# Computed mutations of a nanobody at an acidic, aromatic-edged site on a mycobacterial Sushi domain

## The site and the starting nanobody

The target was a Sushi domain-containing protein from Mycobacteriaceae, and the site poses a mixed chemical problem. Acidic residues (D23, E25, D34, D73, E78) lie among greasy or aromatic ones (Y6, V8, F19, W26), with H10 and a basic residue, R32, close by. A binder must answer charge with charge without leaving the hydrophobic patches unfilled. Structures and outcomes alike were computed here, not measured, so every statement about binding is a prediction.

Target sequence: MLAETYGVRHFGTPSGNIFCTIDNEWPKPSVRCDLNKATFTPPPRPTRDCYGVWGRSVTMTIGENPAFRCISDSAGGENLFVLKYGDDTKVGPFQCSSRNDGITCVDTTSSRGFRLAQQSYEFLH

Starting nanobody sequence: QVQLVESGGGLVQAGGTLKLSCAASGSIASLDAMAWYRQAPGKQRELVASIKSDGTTYYADSVKGRFTISKDNAENTLYLRMNSLKPEDTAVYYCKARRRRGRRIYQYWGQGTQVTVSS

Computed backbone of the complex, before any changes:
């Protein structure tokens, strides 16, 4: 991002499997990452109000825990900035790190976060 | 595809008032929010105020109560009315617009207008 304090940052992993957005332009900043492919078992699908795709998207809003979300919108965009392995990106309170074991996004004010990869996920509390 | 042109900047004494305008043109029908940012010399660009298409507004704490953002949909013009100006408000002010298409948020920036507040 041009301004590290505010704005919206889109990026993807080198494999093209994961697409992320940090949106820090509103009073409730958030980060969302979506996977095209996943081989891990996600948490159970919610029994109500989930009519879309489950197990392919994680969102974290500032001050809250990360969670999977039920999605019905399109997969990630084209012409993404690629966050190379070993690199980080930060917008406001959210920092995402690209490593061989996936993408890790952290709320730097609380150390809450998540890691996503094709074969596994982890919630950091 | 979206052009934003700011105007209304200038030199003003502390305590004064200015009204900035941002004329939007091009593919503007589906913009979902517009905003004012500012950048002082040697500082990072910061969000000043924003307005969603539904009329919801947001203000940075440093300007709350002094600045008012508004939009004229018939003229496709974004405004920032700045009252009780302080030397700390001296910056280049940028108009910004955003549009969501699927997962992607497209952002458009104006070239900026200078505001200088003298004591």
């Amino acid at each position: 991002m041009l301004a590290e304090t505010y704005g919206v940052r889109h990026f993807g992993t080198p494999s093209g499997n994961i697409f992320c957005t940090i949106d820090n332009e509103w009073p409730k900043p958030s980060v969302r990452c979506d996977l095209n492919k996943a081989t891990f078992t996600p948490p159970p699908r919610p029994t109500r109000d989930c009519y879309g795709v489950w197990g392919r998207s994680v969102t974290m809003t500032i001050g809250e825990n990360p969670a999977f979300r039920c999605i019905s919108d399109s997969a990630g965009g084209e012409n993404l900035f690629v966050l190379k392995y070993g690199d980080d990106t930060k917008v406001g309170p959210f920092q995402c790190s690209s490593r061989n074991d996936g993408i890790t996004c952290v709320d730097t004010t609380s150390s809450r976060g998540f890691r996503l990869a094709q074969q596994s996920y982890e919630f950091l509390h | 595809q979206v052009q934003l042109v700011e105007s209304g900047g200038g030199l003003v004494q502390a305590g004064g008032t200015l009204k900035l305008s941002c004329a939007a043109s091009g593919s503007i029908a589906s913009l979902d929010a517009m905003a004012w940012y500012r950048q002082a010399p040697g500082k990072q660009r910061e969000l000043v105020a924003s307005i969603k298409s539904d009329g919801t507004t947001y203000y940075a704490d440093s300007v709350k109560g002094r600045f008012t953002i508004s939009k004229d949909n018939a003229e496709n013009t974004l405004y920032l009315r700045m009252n009780s100006l302080k030397p700390e408000d001296t910056a280049v002010y940028y108009c910004k617009a955003r549009r969501r298409r699927g997962r992607r948020i497209y952002q458009y920036w104006g070239q900026g207008t200078q505001v200088t507040v003298s004591s």

Residues are numbered sequentially along each chain, not by an antibody scheme. In the starting model, the nanobody's CDR3 supplied most of the contacts, while CDR2 and the framework met target residues Y6, E25 and W26. This nanobody was the first template.

## R98Y

R98, in CDR3, formed salt bridges with target D23 and E25. The mutation put an uncharged aromatic residue there. The R98Y variant looked, by prediction, like a much worse binder than the template. No reliable placement was predicted for Y98. Tyrosine cannot supply the positive charge that the two acids had been paired with, which probably explains the loss. The template was kept.

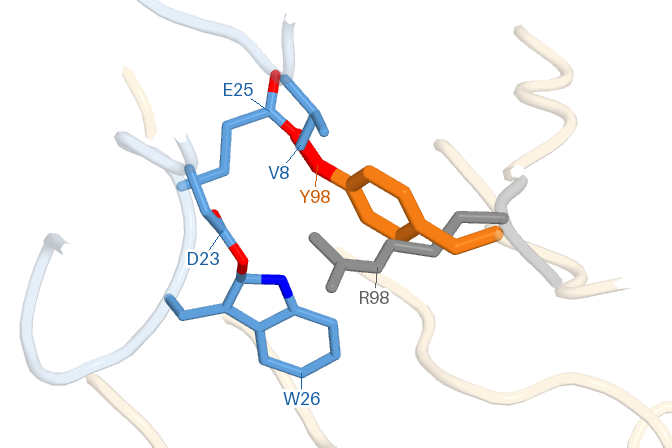
R98Y on the binder, with target residues V8, D23, E25 and W26; the old side chain is gray, the new one orange and the target blue. The close-ups each come from a single predicted structure, whose polar contacts are dashed; the text follows the consensus of the predictions, so the two can differ.

## K96R + R104Q

Both mutations fell in CDR3. K96 packed against target E25 and formed a salt bridge with it; R104 lay against H10 and hydrogen-bonded through its side chain to the backbone of E78. Had K96R + R104Q gone ahead, the template was predicted to remain by far the better binder. Neither new residue was placed reliably, so the contacts do not explain the result, and the two mutations cannot be separated. The template stood.

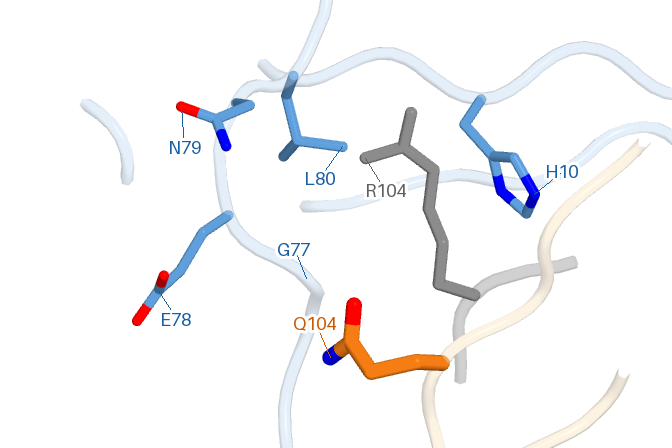
R104Q, with the variant laid onto the earlier design's pose, near target residues H10, G77, E78, N79 and L80.

## R98I + R103W

R98 still bridged D23 and E25. R103, also in CDR3, was the busiest binder residue: it formed a salt bridge with D34, hydrogen-bonded to T21 and packed against F19, R32, D34, D73, A75 and G76, despite the like charge of R32. The predicted outcome of R98I + R103W was a large loss of binding to the target. No dependable pose emerged for either replacement. The pair removed two positive charges from an acidic surface, a likely cause, though the share of each is unknown. The template was unchanged.

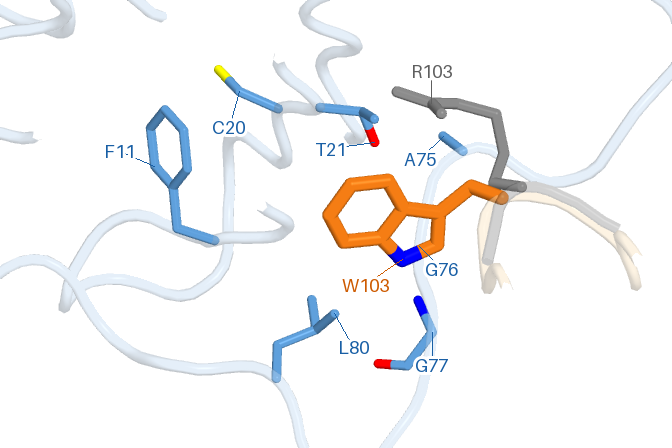
R103W on the binder, with target residues F11, C20, T21, A75, G76, G77 and L80.

## R104Y + I105N

R104 contacted H10 and the backbone of E78. Its neighbor I105 packed on V8 and H10 and made a backbone hydrogen bond to H10. The R104Y + I105N variant looked, by prediction, like a far worse binder than the template. Neither residue was confidently positioned. Polar asparagine is a poor match for the hydrophobic packing of isoleucine, which may have contributed, but the pair leaves this unproven. The template was retained.

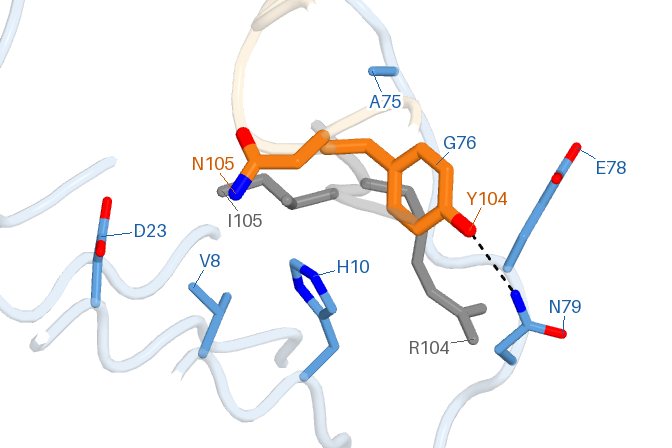
R104Y + I105N on the binder, with target residues V8, H10, D23, A75, G76, E78 and N79.

## R104I

Here position 104 changed alone, exchanging a long charged side chain for a branched aliphatic one. If R104I went ahead, the template was expected to be outperformed as a binder of the target. I104 kept the packing on H10 but gave up the hydrogen bond to E78. Elsewhere, R100 gained a salt bridge with D23, and R103 gained a backbone hydrogen bond to T21. A hydrophobic side chain probably suits the surface beside H10 better than a charged one. R104I was carried forward as the new template.

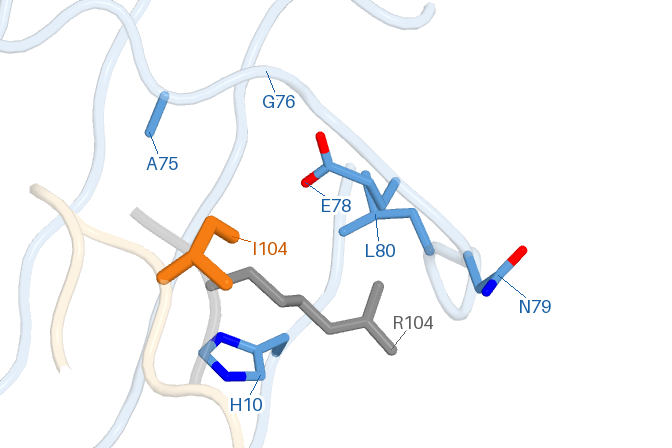
R104I on the binder, with target residues H10, A75, G76, E78, N79 and L80.

## R98H + G102Y

In the new template, R98 bridged D23 and E25 and also packed on W26, while G102 only grazed R32 and D73. The predicted outcome of R98H + G102Y was a large loss of binding to the target. Y102 gained packing on D73, A75 and G76 and hydrogen bonds to the backbone of A75 and G76, but H98 merely brushed V8 and E25. The missing salt bridges at 98 plausibly outweighed the new contacts, although the mutations were not tested apart. The template stayed in place.

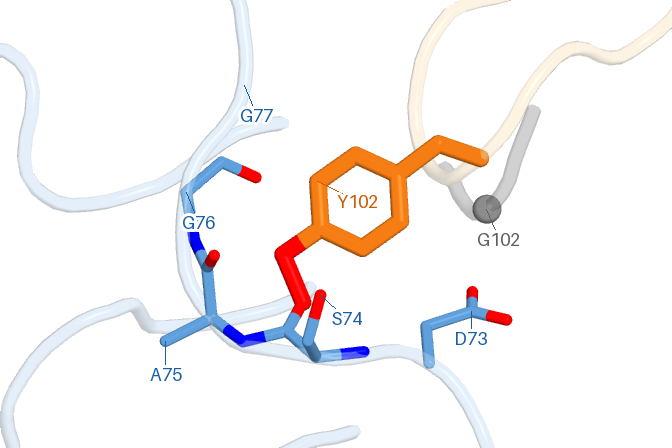
G102Y, with the old binder laid onto the new pose, near target residues D73, S74, A75, G76 and G77.

## S50D + G102P

S50, in CDR2, packed on W26; G102 made only slight contact with R32 and D73. The S50D + G102P variant looked, by prediction, like a much worse binder than the template. Neither side chain had a trustworthy pose. An acidic residue at 50 would sit in the neighborhood of target E25, an unfavorable pairing of like charges, but proline at 102 could equally be to blame. The template was kept.

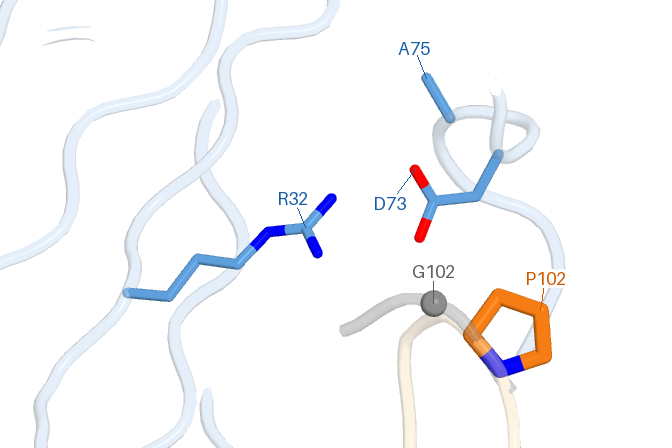
G102P on the binder, with target residues R32, D73 and A75.

## A29S + G102S

A29, in CDR1, had no lasting contact with the target, and G102 still touched it only lightly. Had A29S + G102S gone ahead, the template was predicted to be outperformed as a binder. S29 remained without target contact, and S102 made marginal contact with D73 and S74. R103 gained packing on D73, while K52 lost its packing on W26 and K96 lost its packing on E25. These mixed changes do not explain the gain, nor show which serine mattered. Both mutations entered the new template.

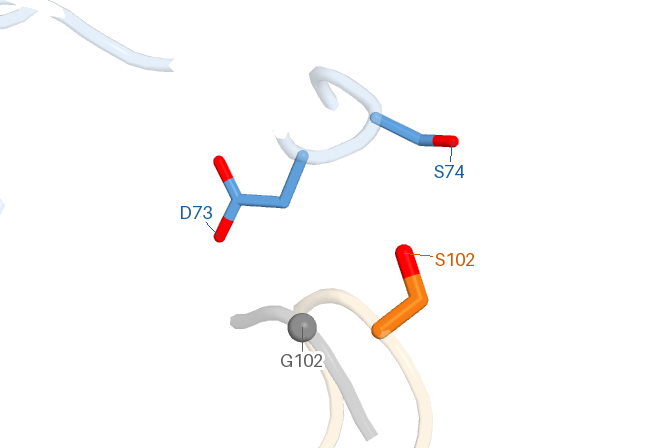
G102S, with the old binder laid onto the new pose, near target residues D73 and S74.

## Y59W + Q107L

Y59, in CDR2, skimmed W26. Q107, near the end of CDR3, packed on V8 and hydrogen-bonded through its side chain to the V8 backbone. The predicted outcome of Y59W + Q107L was a large loss of binding to the target. No secure pose was found for either residue. Leucine cannot replace glutamine's side-chain hydrogen bond, a plausible reason, though W59 was not excluded as a cause. The template was unchanged.

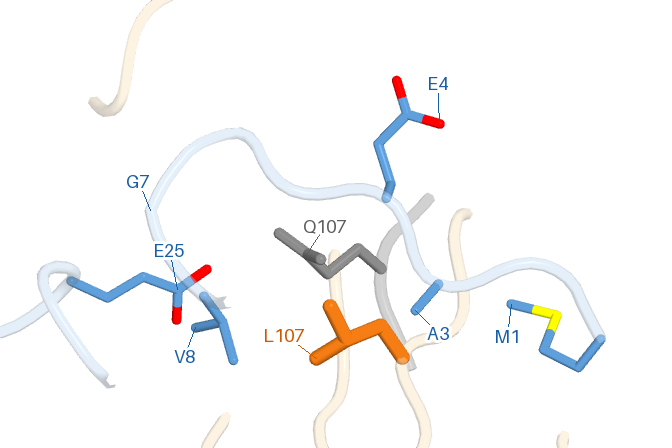
Q107L on the binder, with target residues M1, A3, E4, G7, V8 and E25.

## S29A + I104R

These mutations restored the starting residues at two positions. S29 had no steady contact; I104 packed on H10, F19 and G77. The S29A + I104R variant looked, by prediction, like a far worse binder than the template. R104 packed on H10 and formed a salt bridge with E78, while R103 lost its hydrogen bond to T21. The new salt bridge apparently did not repay the loss of a hydrophobic side chain at 104, in line with the gain predicted for R104I alone. The template stood.

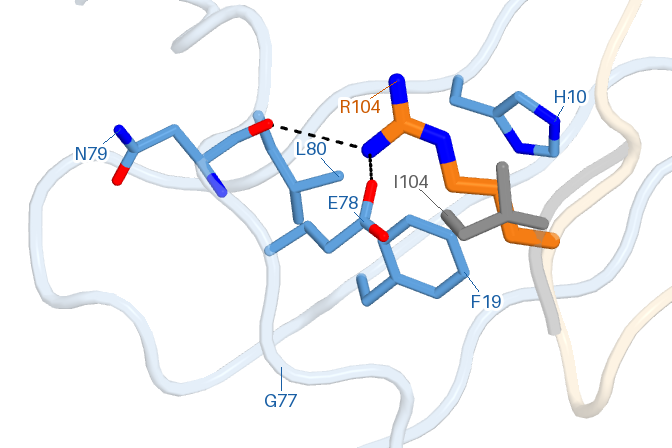
I104R on the binder, with target residues H10, F19, G77, E78, N79 and L80.

## Y58A + R103S

Y58, in CDR2, packed on W26 and P27. R103 retained its salt bridge with D34, its hydrogen bond to T21 and broad packing. If Y58A + R103S went ahead, the template was expected to remain much the better binder of the target. A58 kept contact with W26 but not P27; S103 kept a backbone hydrogen bond to T21 and packing on R32. Both replacements were smaller, and serine lacks the charge to pair with D34, so lost packing and charge probably acted together. The template was retained.

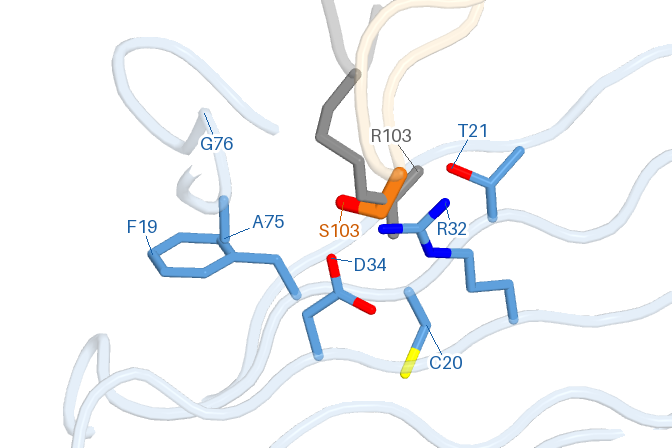
R103S on the binder, with target residues F19, C20, T21, R32, D34, A75 and G76.

## S50N + D54N

S50 now had only light contact with W26, and D54, also in CDR2, had none with the target. The predicted outcome of S50N + D54N was a gain in binding to the target. The N50 side chain hydrogen-bonded to the backbone of W26, and Y37 gained a hydrogen bond to the backbone of G7. N54 still touched nothing. The amide at 50 is a reasonable source of the gain, but a contribution from D54N cannot be excluded. Both mutations passed into the new template.

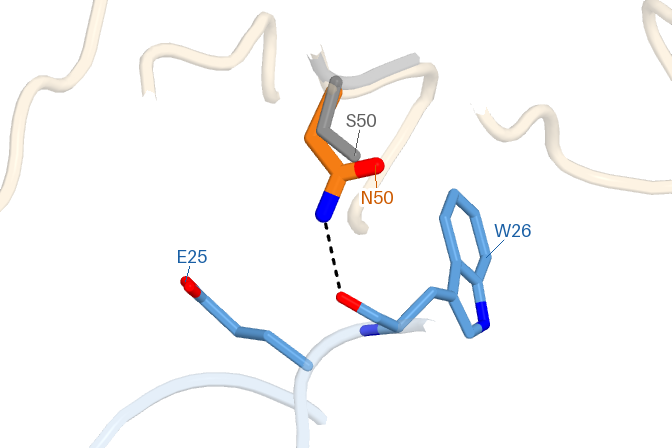
S50N on the binder, with target residues E25 and W26.

## Y59W + S102Y

Y59 still only grazed W26, whereas S102 now hydrogen-bonded to both the side chain and the backbone of S74. The Y59W + S102Y variant looked, by prediction, like neither a better nor a worse binder than the template. W59 touched W26 as lightly as before. Y102 lost the hydrogen bonds and only brushed D73, and I105 lost its packing on D23. The contacts do not show what offset these losses. The template was kept.

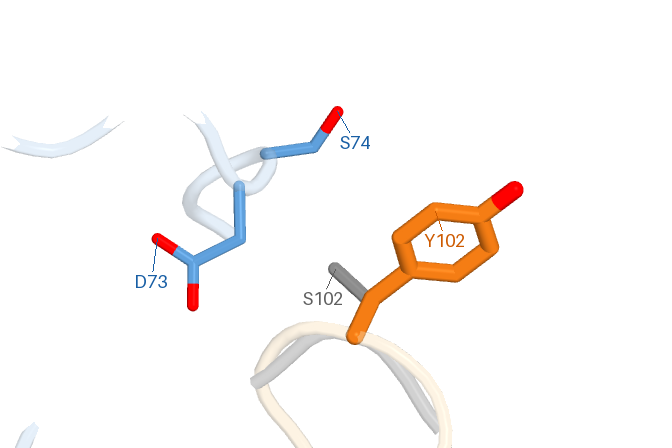
S102Y on the binder, with target residues D73 and S74.

## N50S + I104R

N50 held the W26 backbone, and I104 packed on H10 and F19. Had N50S + I104R gone ahead, the template was predicted to remain by far the better binder. S50 packed on W26 without the hydrogen bond. R104 still packed on H10 and F19 and hydrogen-bonded to the backbone of E78. Charge beside these aromatic residues again seems less suitable than an aliphatic side chain, though N50S may have added to the loss. The template was unchanged.

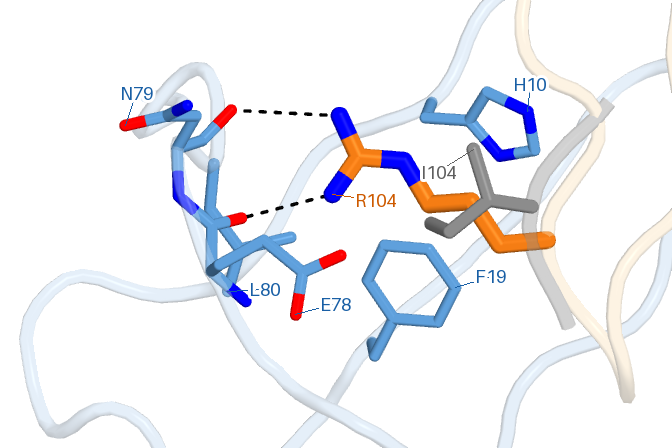
I104R, made in the later template, with target residues H10, F19, E78, N79 and L80.

## I104P + Y106V

I104 packed on H10 and F19, and Y106, also in CDR3, hydrogen-bonded to E78. The predicted outcome of I104P + Y106V was a large loss of binding to the target. P104 packed on H10 and L80 but not F19, and V106 had no lasting contact. Valine's side chain cannot form the hydrogen bond to E78, a likely part of the loss that cannot be separated from the proline's effect. The template stayed in place.

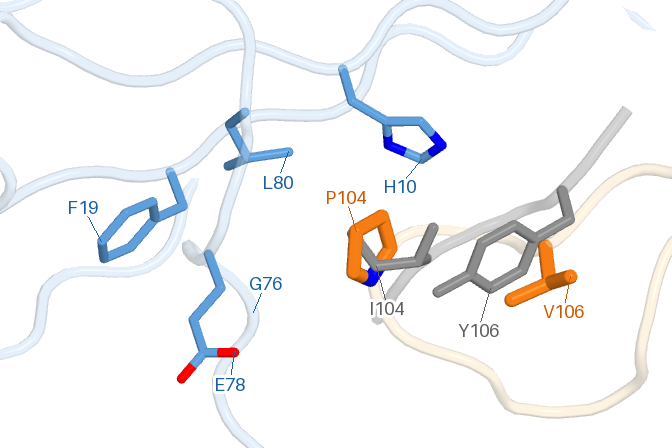
I104P + Y106V on the binder, with target residues H10, F19, G76, E78 and L80.

## R103K + I105D

R103 bridged D34, hydrogen-bonded to T21 and to the F19 backbone, and packed broadly. I105 packed on V8, H10 and D23 and made its backbone hydrogen bond to H10. The R103K + I105D variant looked, by prediction, like a much worse binder than the template. Neither residue was placed with confidence. Lysine preserves the positive charge at 103, so the charged replacement for hydrophobic I105 is one plausible cause, but not an isolated one. The template was retained.

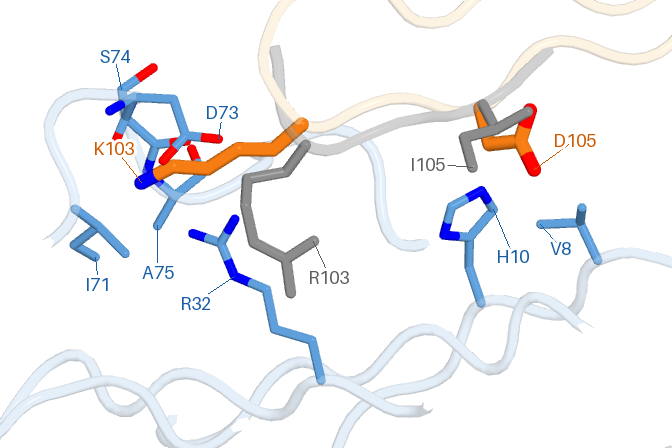
R103K + I105D, with the variant laid onto the earlier design's pose, near target residues V8, H10, R32, I71, D73, S74 and A75.

## N50F + I105K

N50 hydrogen-bonded to the W26 backbone; I105 held its packing against V8, H10 and D23. If N50F + I105K went ahead, the template was expected to remain far the better binder of the target. No convincing pose was found for either residue. Phenylalanine's side chain cannot make the hydrogen bond of N50, and lysine is a poor hydrophobic substitute for isoleucine; either could have contributed. The template stood.

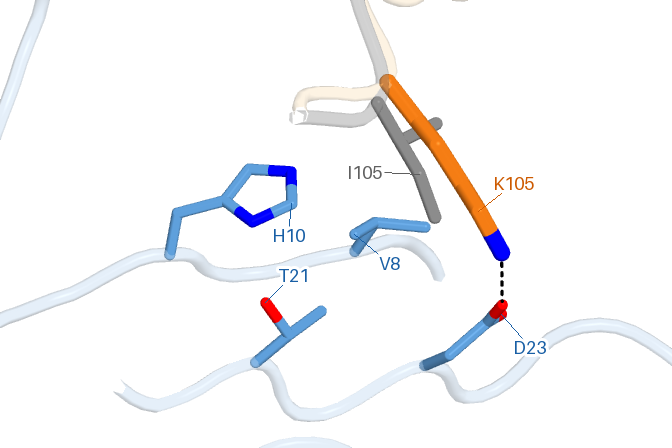
I105K on the binder, with target residues V8, H10, T21 and D23.

## The best design

The best design carried A29S, S50N, D54N, G102S and R104I. It was predicted to bind far better than the starting nanobody, through a confidently modelled interface.

Final nanobody sequence: QVQLVESGGGLVQAGGTLKLSCAASGSISSLDAMAWYRQAPGKQRELVANIKSNGTTYYADSVKGRFTISKDNAENTLYLRMNSLKPEDTAVYYCKARRRRSRIIYQYWGQGTQVTVSS

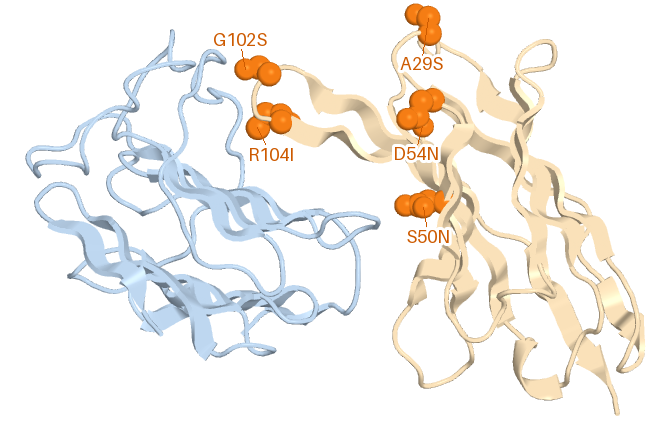
The whole final complex, with the target pale blue, the binder pale orange and the side chains that differ from the start as orange spheres.

## What this target wants from a binder

The predictions favor a CDR3 that combines positive charge with hydrophobic packing. Arginine at 98 faces D23 and E25; tyrosine alone was predicted to be much worse there, and isoleucine and histidine appeared only in losing pairs. Arginine at 103 pairs with D34 and packs widely, but its replacements were never tested alone. K96 also pairs with E25.

Position 104 favors isoleucine beside H10 and F19. The gain from arginine to isoleucine was isolated, and both returns to arginine came in losing pairs, even with new contacts to E78. Position 105 also appears to want an aliphatic residue: asparagine, aspartate and lysine all accompanied large predicted losses, always with a second mutation.

Around these, side chains able to hydrogen-bond look useful: asparagine at 50 for the W26 backbone, tyrosine at 106 for E78 and glutamine at 107 for the V8 backbone. Y58 adds aromatic packing on W26 and P27. Serine at 102 is favored over glycine only as part of a pair, and the match predicted for Y59W + S102Y suggests some tolerance there.

The predictions advise against removing positive charge near the acids, placing charge at 104 or 105, or judging a mutation by its number of new contacts alone.